# Editing a minibinder against a YhcH/YjgK/YiaL family protein

The starting design is a 66-residue minibinder with two helices, and it has no reliable placement on its target, a YhcH/YjgK/YiaL family protein from Eubacteriales. Every structure here is computed, and every outcome is inferred from those structures rather than measured.

Target: MVYDRIEALEKYIPLNPHIRQVIDYLNAHTTEELLALPVGRHEIDGDRCVIMRQSFDAMPVDDKGYELHRTYTDLQIVLKGIESCYVESVEDPGIYPGYKAEGDICMYFPKPDGKITLYPGVFALLQPTDGHMPQRQHNGEPCHVEKLCIKLMNDQA

Starting design: GLDRSEMAGMSVDRTRRYLENLIPYASYMAKHGAKSEAERRDYEEMKREAEELLVKKDAEYAAENA

This is the structural model for those sequences.
Amino acid sequence: MVYDRIEALEKYIPLNPHIRQVIDYLNAHTTEELLALPVGRHEIDGDRCVIMRQSFDAMPVDDKGYELHRTYTDLQIVLKGIESCYVESVEDPGIYPGYKAEGDICMYFPKPDGKITLYPGVFALLQPTDGHMPQRQHNGEPCHVEKLCIKLMNDQA
Amino acid sequence: GLDRSEMAGMSVDRTRRYLENLIPYASYMAKHGAKSEAERRDYEEMKREAEELLVKKDAEYAAENA
């Protein structure tokens, strides 16, 4: 899992080459233009690099499991607002059942309580071994969030 | 119901850990994920079958490590 400033994205291109495409896309658009994207799917490079534009109210922790993905790495960027994202690095993602290929997702129920804070100017890179529960209230306070959840296809032929 | 093909080729210990994660997943899906009564009952059946198999796998694990 990577948690760093947006300006540092170039340093992580070796982890997934689609990060270059994200950098180029972000450099080509103002924040105002990114906020104007309709909620839903926007393709940077077909299915290989996809923006999922999200708009939501952050929710309490108490009713959701952690997510794991297999096909995609997540690059999560908050455009407006603040959220907590609970995270756990798992050694063996293959022991978590219920994977649904349609959404590239399975869920499991947490034991540890580690988290990061997502707000404008930072990003999280979440690989298939990074279990996460995003969209949670920061300090238990309601907040509306505008976000890019960018799906970077993993290079597994 | 329980699909055993997902565990094909797993060690006894890895199968035990998979089943330990399947049980709370099936409980969650029965309560929150199912779209019909039939689907809810299928998740409840999956849970019960996973619990039964886990008992058997715990016995196998104990025998392997005796």

Each round edits the working design, the best binder so far, and is judged against it.

## 1. Tyr18 to Phe

What happens when Tyr18, in the binder's first helix, becomes Phe?

Prediction: Predicted binding is about the same. The edit removes a hydroxyl and keeps the aromatic ring, and neither version settles on the target. The working design keeps Tyr18.

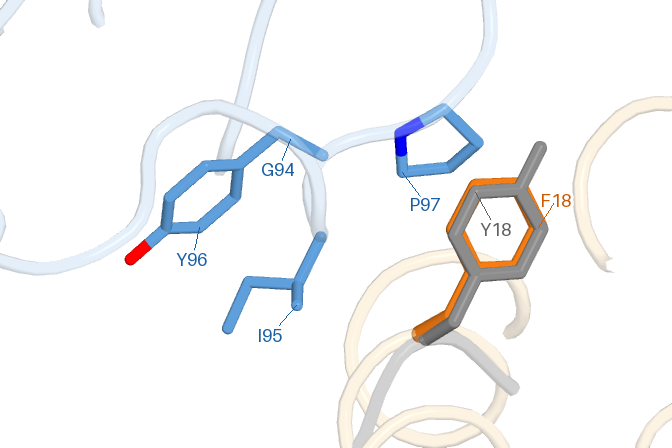
Tyr18 to Phe, with the old side chain in gray, the new one in orange and target Gly94, Ile95, Tyr96 and Pro97 in blue. In every panel, a dashed line is a polar contact in that particular model; the text goes by what most predictions agree on, which may be fewer bonds.

## 2. Asn21 to Asp

How does the binder fare with Asn21 to Asp, in the same helix?

Prediction: This is a predicted loss, and Asn21 stays. Asp has a similar shape but adds a negative charge and gives up the amide's hydrogen-bond donor. Either could matter, though neither design sits reliably enough to tell.

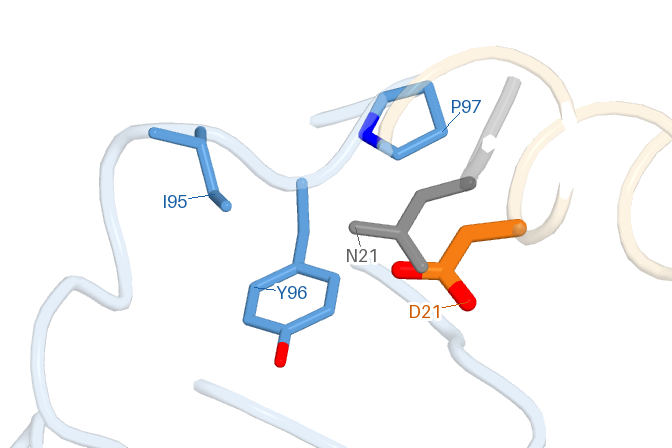
Asn21 to Asp, beside target Ile95, Tyr96 and Pro97.

## 3. Asn21 to Tyr and Tyr25 to Gln

What if the binder's first helix takes a ring at position 21 and an amide at 25?

Prediction: Predicted binding is weaker, so both edits are dropped. The pair effectively moves an aromatic side chain back one helical turn. Placement remains uncertain, and the effect of added bulk cannot be separated from that of the lost ring.

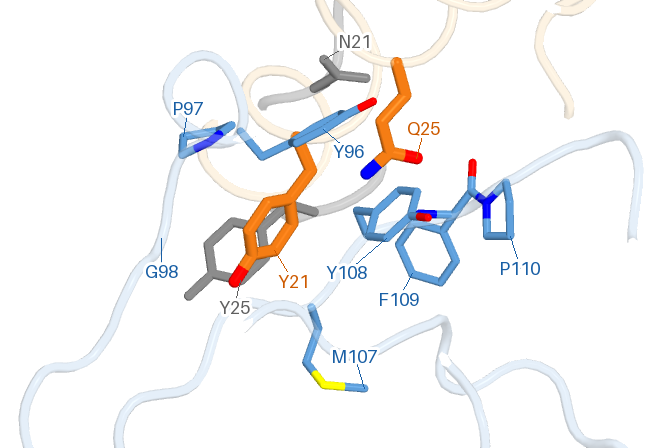
Asn21 to Tyr and Tyr25 to Gln, with target residues including Tyr96, Pro97, Gly98 and Phe109.

## 4. Arg14 to Tyr and Tyr25 to Gln

What comes of pairing Tyr25 to Gln with Arg14 to Tyr, earlier in the binder's first helix?

Prediction: The pair gives a predicted loss and is set aside. One edit trades a positive charge for a ring, the other a ring for an amide. There are no dependable contacts to show which matters.

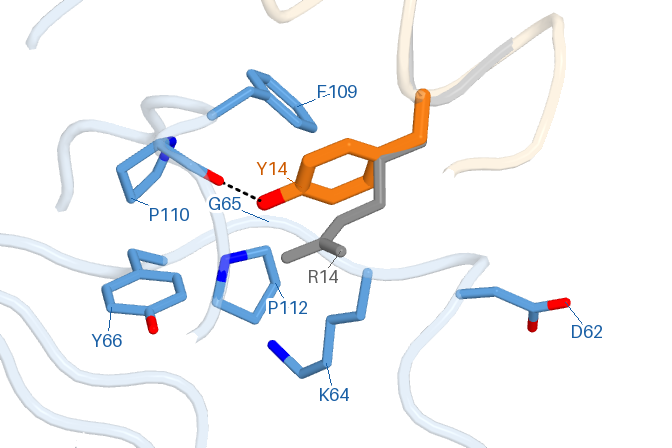
Arg14 to Tyr, with the old binder laid onto the new pose and target residues including Asp62, Lys64, Tyr66 and Phe109.

## 5. Tyr28 to Pro and Lys35 to Glu

How does the binder respond to Pro at position 28 of its first helix and Glu at 35 in the following loop?

Prediction: Predicted binding weakens, and neither edit is kept. Proline lacks the backbone hydrogen-bond donor that a helix uses and may distort it, but the charge reversal could also contribute. The binder still finds no definite site.

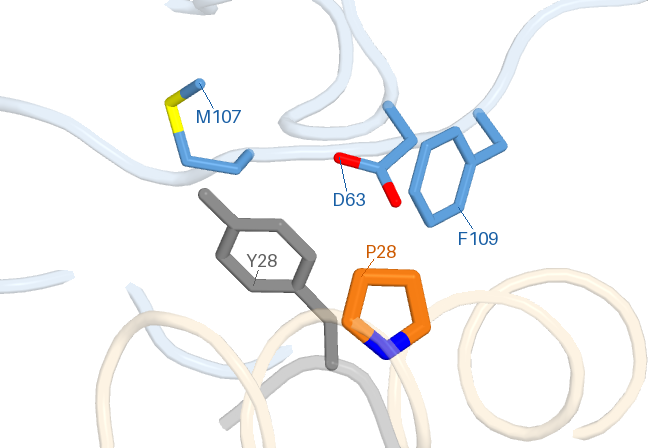
Tyr28 to Pro, near target Asp63, Met107 and Phe109.

## 6. Tyr25 to Asp

What does the binder's Tyr25 to Asp do alone?

Prediction: It brings a predicted loss, so Tyr25 remains. A small acid replaces a broad aromatic surface. All three variants lacking this ring fare worse, which suggests it is useful, although their uncertain poses cannot show why.

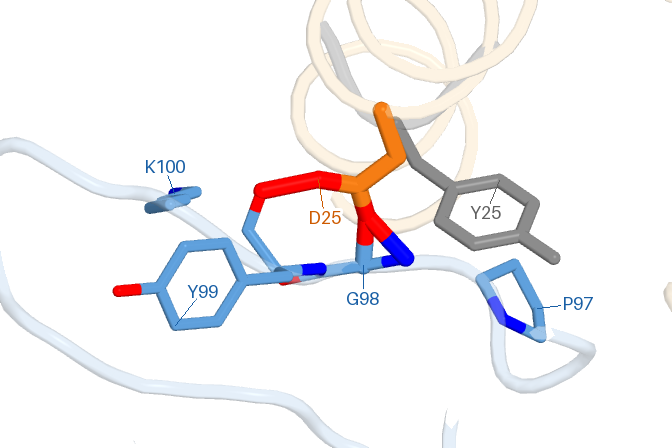
Tyr25 to Asp, with the old binder laid onto the new pose beside target Pro97, Gly98, Tyr99 and Lys100.

## 7. Tyr28 to His

What follows when the binder's Tyr28 becomes His?

Prediction: The predicted gain is large, and this becomes the working design. The previously unplaced binder now takes a definite pose, with His28 resting against target Lys64 and Phe109. Its smaller, polar ring may suit a spot with both charged and aromatic neighbours better than Tyr does, without the backbone cost of Pro.

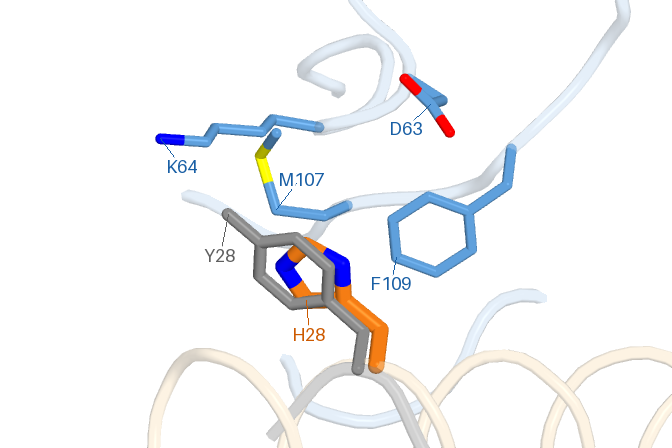
Tyr28 to His, among target Asp63, Lys64, Met107 and Phe109.

## 8. Glu6 to Pro, His32 to Arg and Met46 to Gln

What is the joint effect of these edits to the binder's opening loop, first helix and second helix, respectively?

Prediction: Predicted binding is stronger, and all three carry forward. His32 has no lasting partner, whereas Arg32 forms a salt bridge with target Asp63. Positions 6 and 46 make no consistent contact before or after. Arginine's reach and positive charge offer the likeliest explanation, but the round does not isolate that edit.

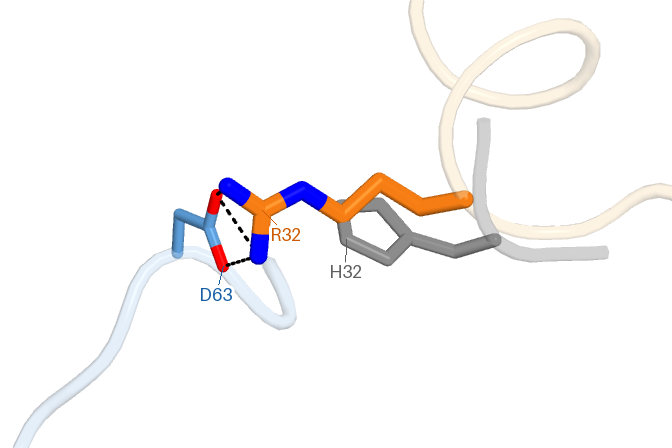
His32 to Arg, with target Asp63.

## 9. Arg14 to His

How does His compare with Arg at binder position 14?

Prediction: Predicted binding is much weaker, and Arg14 stays. In the working design it forms a salt bridge with target Asp92 and lies against target Ile95; with His, the whole pose becomes uncertain. The shorter, mostly neutral side chain probably cannot supply both the charge pairing and the nonpolar contact.

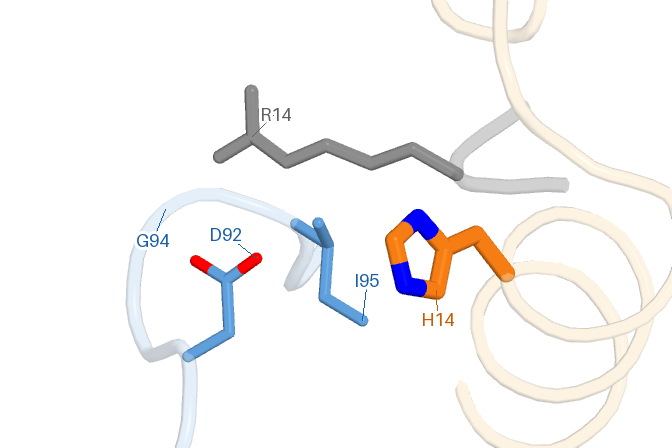
Arg14 to His, near target Asp92, Gly94 and Ile95.

## 10. Glu20 to Lys

What results from Glu20 to Lys, a charge reversal in the binder's first helix?

Prediction: The result is a predicted gain, and Lys20 is kept. Neither side chain holds a contact with the target, but binder Arg17 gains a salt bridge to target Asp92. The effect may be indirect: Glu20, one turn away, could compete for Arg17, while Lys leaves it free to face the target.

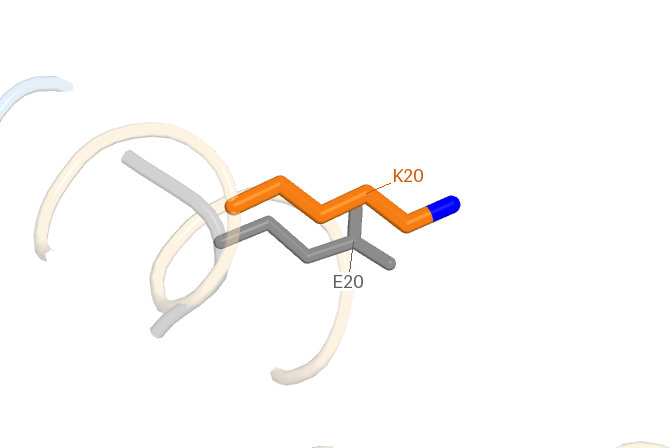
Glu20 to Lys, with no target residue near enough to draw.

## 11. Ala8 to Glu and Glu39 to Asp

What happens with an added acid in the binder's opening loop and a shorter one in its second helix?

Prediction: Predicted binding is essentially unchanged, and the edits are not adopted. Neither position engages the target steadily in either version, which fits the neutral result.

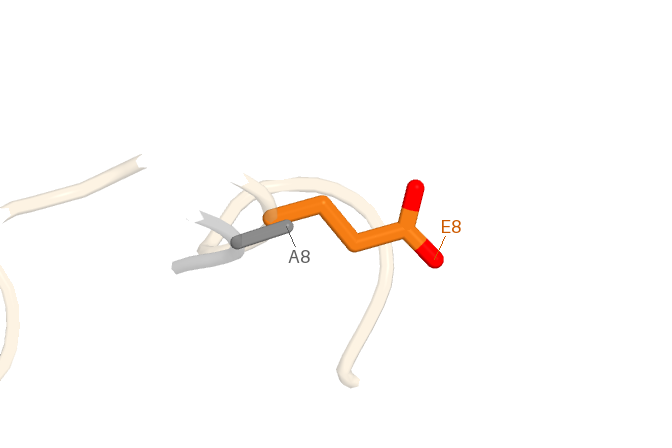
Ala8 to Glu, with no target residue close enough to show.

## 12. Lys56 to Glu

How does Lys56 to Glu, reversing a charge in the binder's second helix, turn out?

Prediction: Predicted binding holds level, so Lys56 remains. Neither residue has a regular partner on the target, and the sign of the charge here seems to matter little.

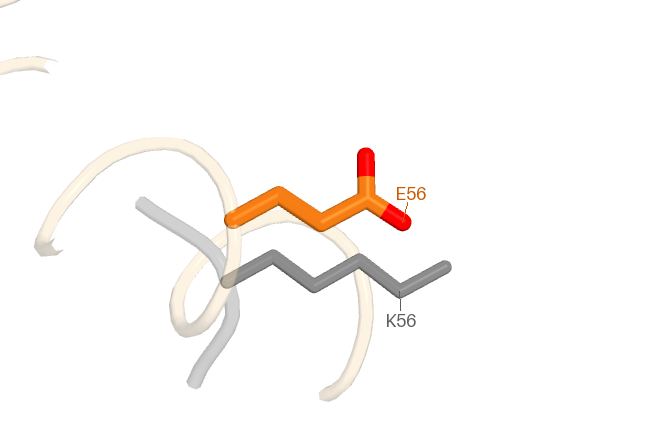
Lys56 to Glu, with no target residue within drawing range.

## 13. Arg14 to Asp and Glu45 to Gln

What if the binder gains an acid at position 14 and loses one at 45, in its second helix?

Prediction: A large predicted loss follows, and both edits are discarded. Arg14's contacts with target Asp92 and Ile95 give way to an unsettled pose. Asp14 would put a negative charge near Asp92, while Glu45 has no steady contact to lose. Together with round 9, this points to position 14, though the second edit may contribute.

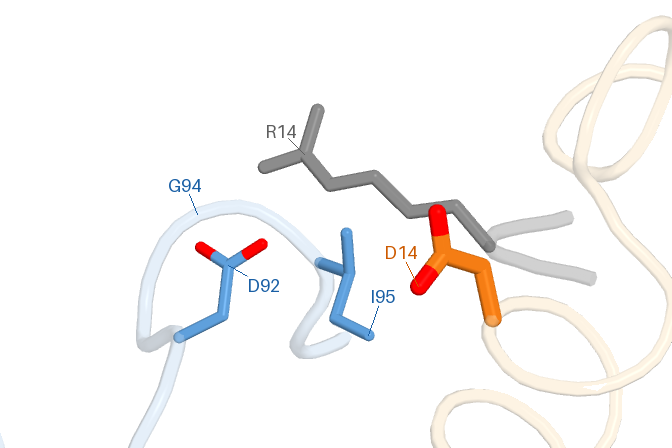
Arg14 to Asp, beside target Asp92, Gly94 and Ile95.

## 14. Met10 to Phe and Lys35 to Glu

How do these two edits in the binder's loops fare together?

Prediction: Predicted binding strengthens, and both join the working design. Phe10 only grazes target Gly94, as Met10 does, and position 35 has no persistent contact with either charge. The contacts do not explain the result, and neither edit is tested alone.

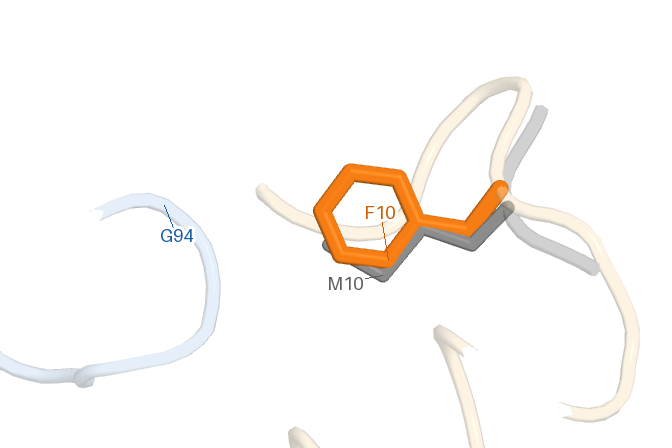
Met10 to Phe, with target Gly94.

## 15. His28 to Pro, Arg32 to His and Asp42 to Glu

What comes of these two edits in the binder's first helix and one in its second?

Prediction: The predicted loss is large, and none is retained. In the working design, His28 now sits against target Asp63 and Phe109, Arg32 pairs with Asp63, and Asp42 has no stable target partner. The variant has no reliable placement. Pro28 may disturb the helix while His32 gives up the salt bridge, but their shares cannot be separated.

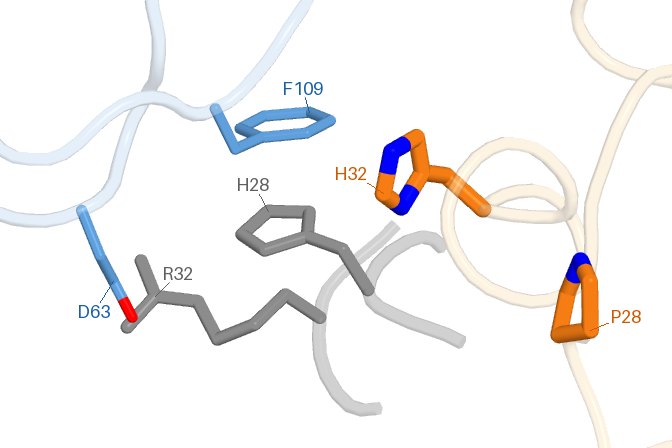
His28 to Pro and Arg32 to His, with the variant laid onto the earlier design's pose beside target Asp63 and Phe109.

## 16. Tyr18 to Asp

What happens when the binder's Tyr18 becomes Asp?

Prediction: Predicted binding is far weaker, so Tyr18 stays. Its ring lies against target Ile95 and Pro97, and with Asp the binder loses its defined pose. A short, charged side chain probably covers this nonpolar patch poorly. The neutral result for Phe in round 1 fits a need for the ring more than the hydroxyl, though neither design in that round has a settled pose.

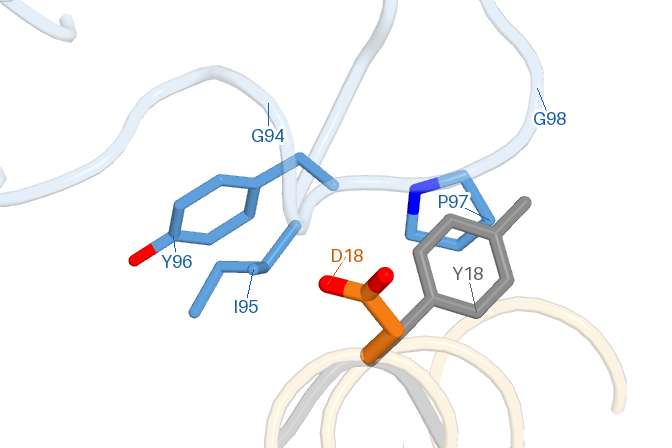
Tyr18 to Asp, with the variant laid onto the earlier design's pose and target residues including Ile95, Tyr96 and Pro97.

## What this target wants from a binder

The best design overall comes from round 14, with a confidently modelled interface and far stronger predicted binding than the start. It carries Glu6 to Pro, Met10 to Phe, Glu20 to Lys, Tyr28 to His, His32 to Arg, Lys35 to Glu and Met46 to Gln.

Final design: GLDRSPMAGFSVDRTRRYLKNLIPYASHMAKRGAESEAERRDYEEQKREAEELLVKKDAEYAAENA

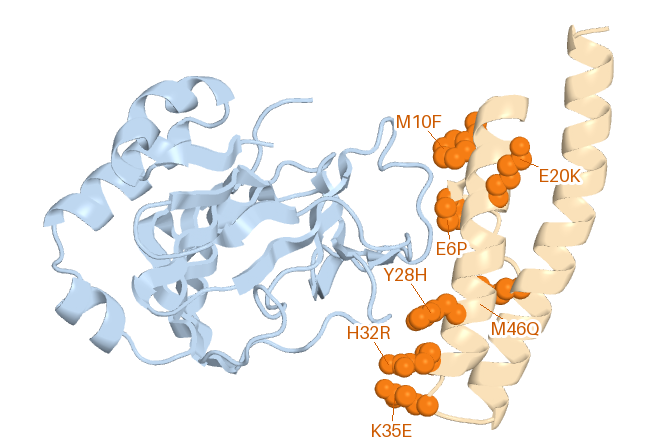
The whole final complex, with the target in pale blue, the binder in pale orange and side chains that differ from the start as orange spheres.

The predictions favor one face of the binder's first helix laid across the target's loops, with positive charge at both ends. At one end, binder Arg14 and Arg17 pair with target Asp92 and rest on Ile95, perhaps helped indirectly by binder Lys20. At the other, binder Arg32 pairs with target Asp63, while the compact ring of binder His28 meets target Asp63 and Phe109.

Between them, the predictions favor uncharged side chains. Binder Tyr18 covers target Ile95 and Pro97, binder Leu22 adds nonpolar contact with that proline, and binder Tyr25 spans target Pro97, Gly98 and Phe109. The amide of binder Asn21 hydrogen-bonds to the backbone of target Ile95 and lies against Tyr96.

The predictions argue against replacing Arg14 or putting Asp at binder positions 18, 21 or 25. Pro at 28 also looks unfavorable, though it appears only alongside other edits. The tested edits at positions 8, 39 and 56, outside the interface, leave predicted binding much as it is.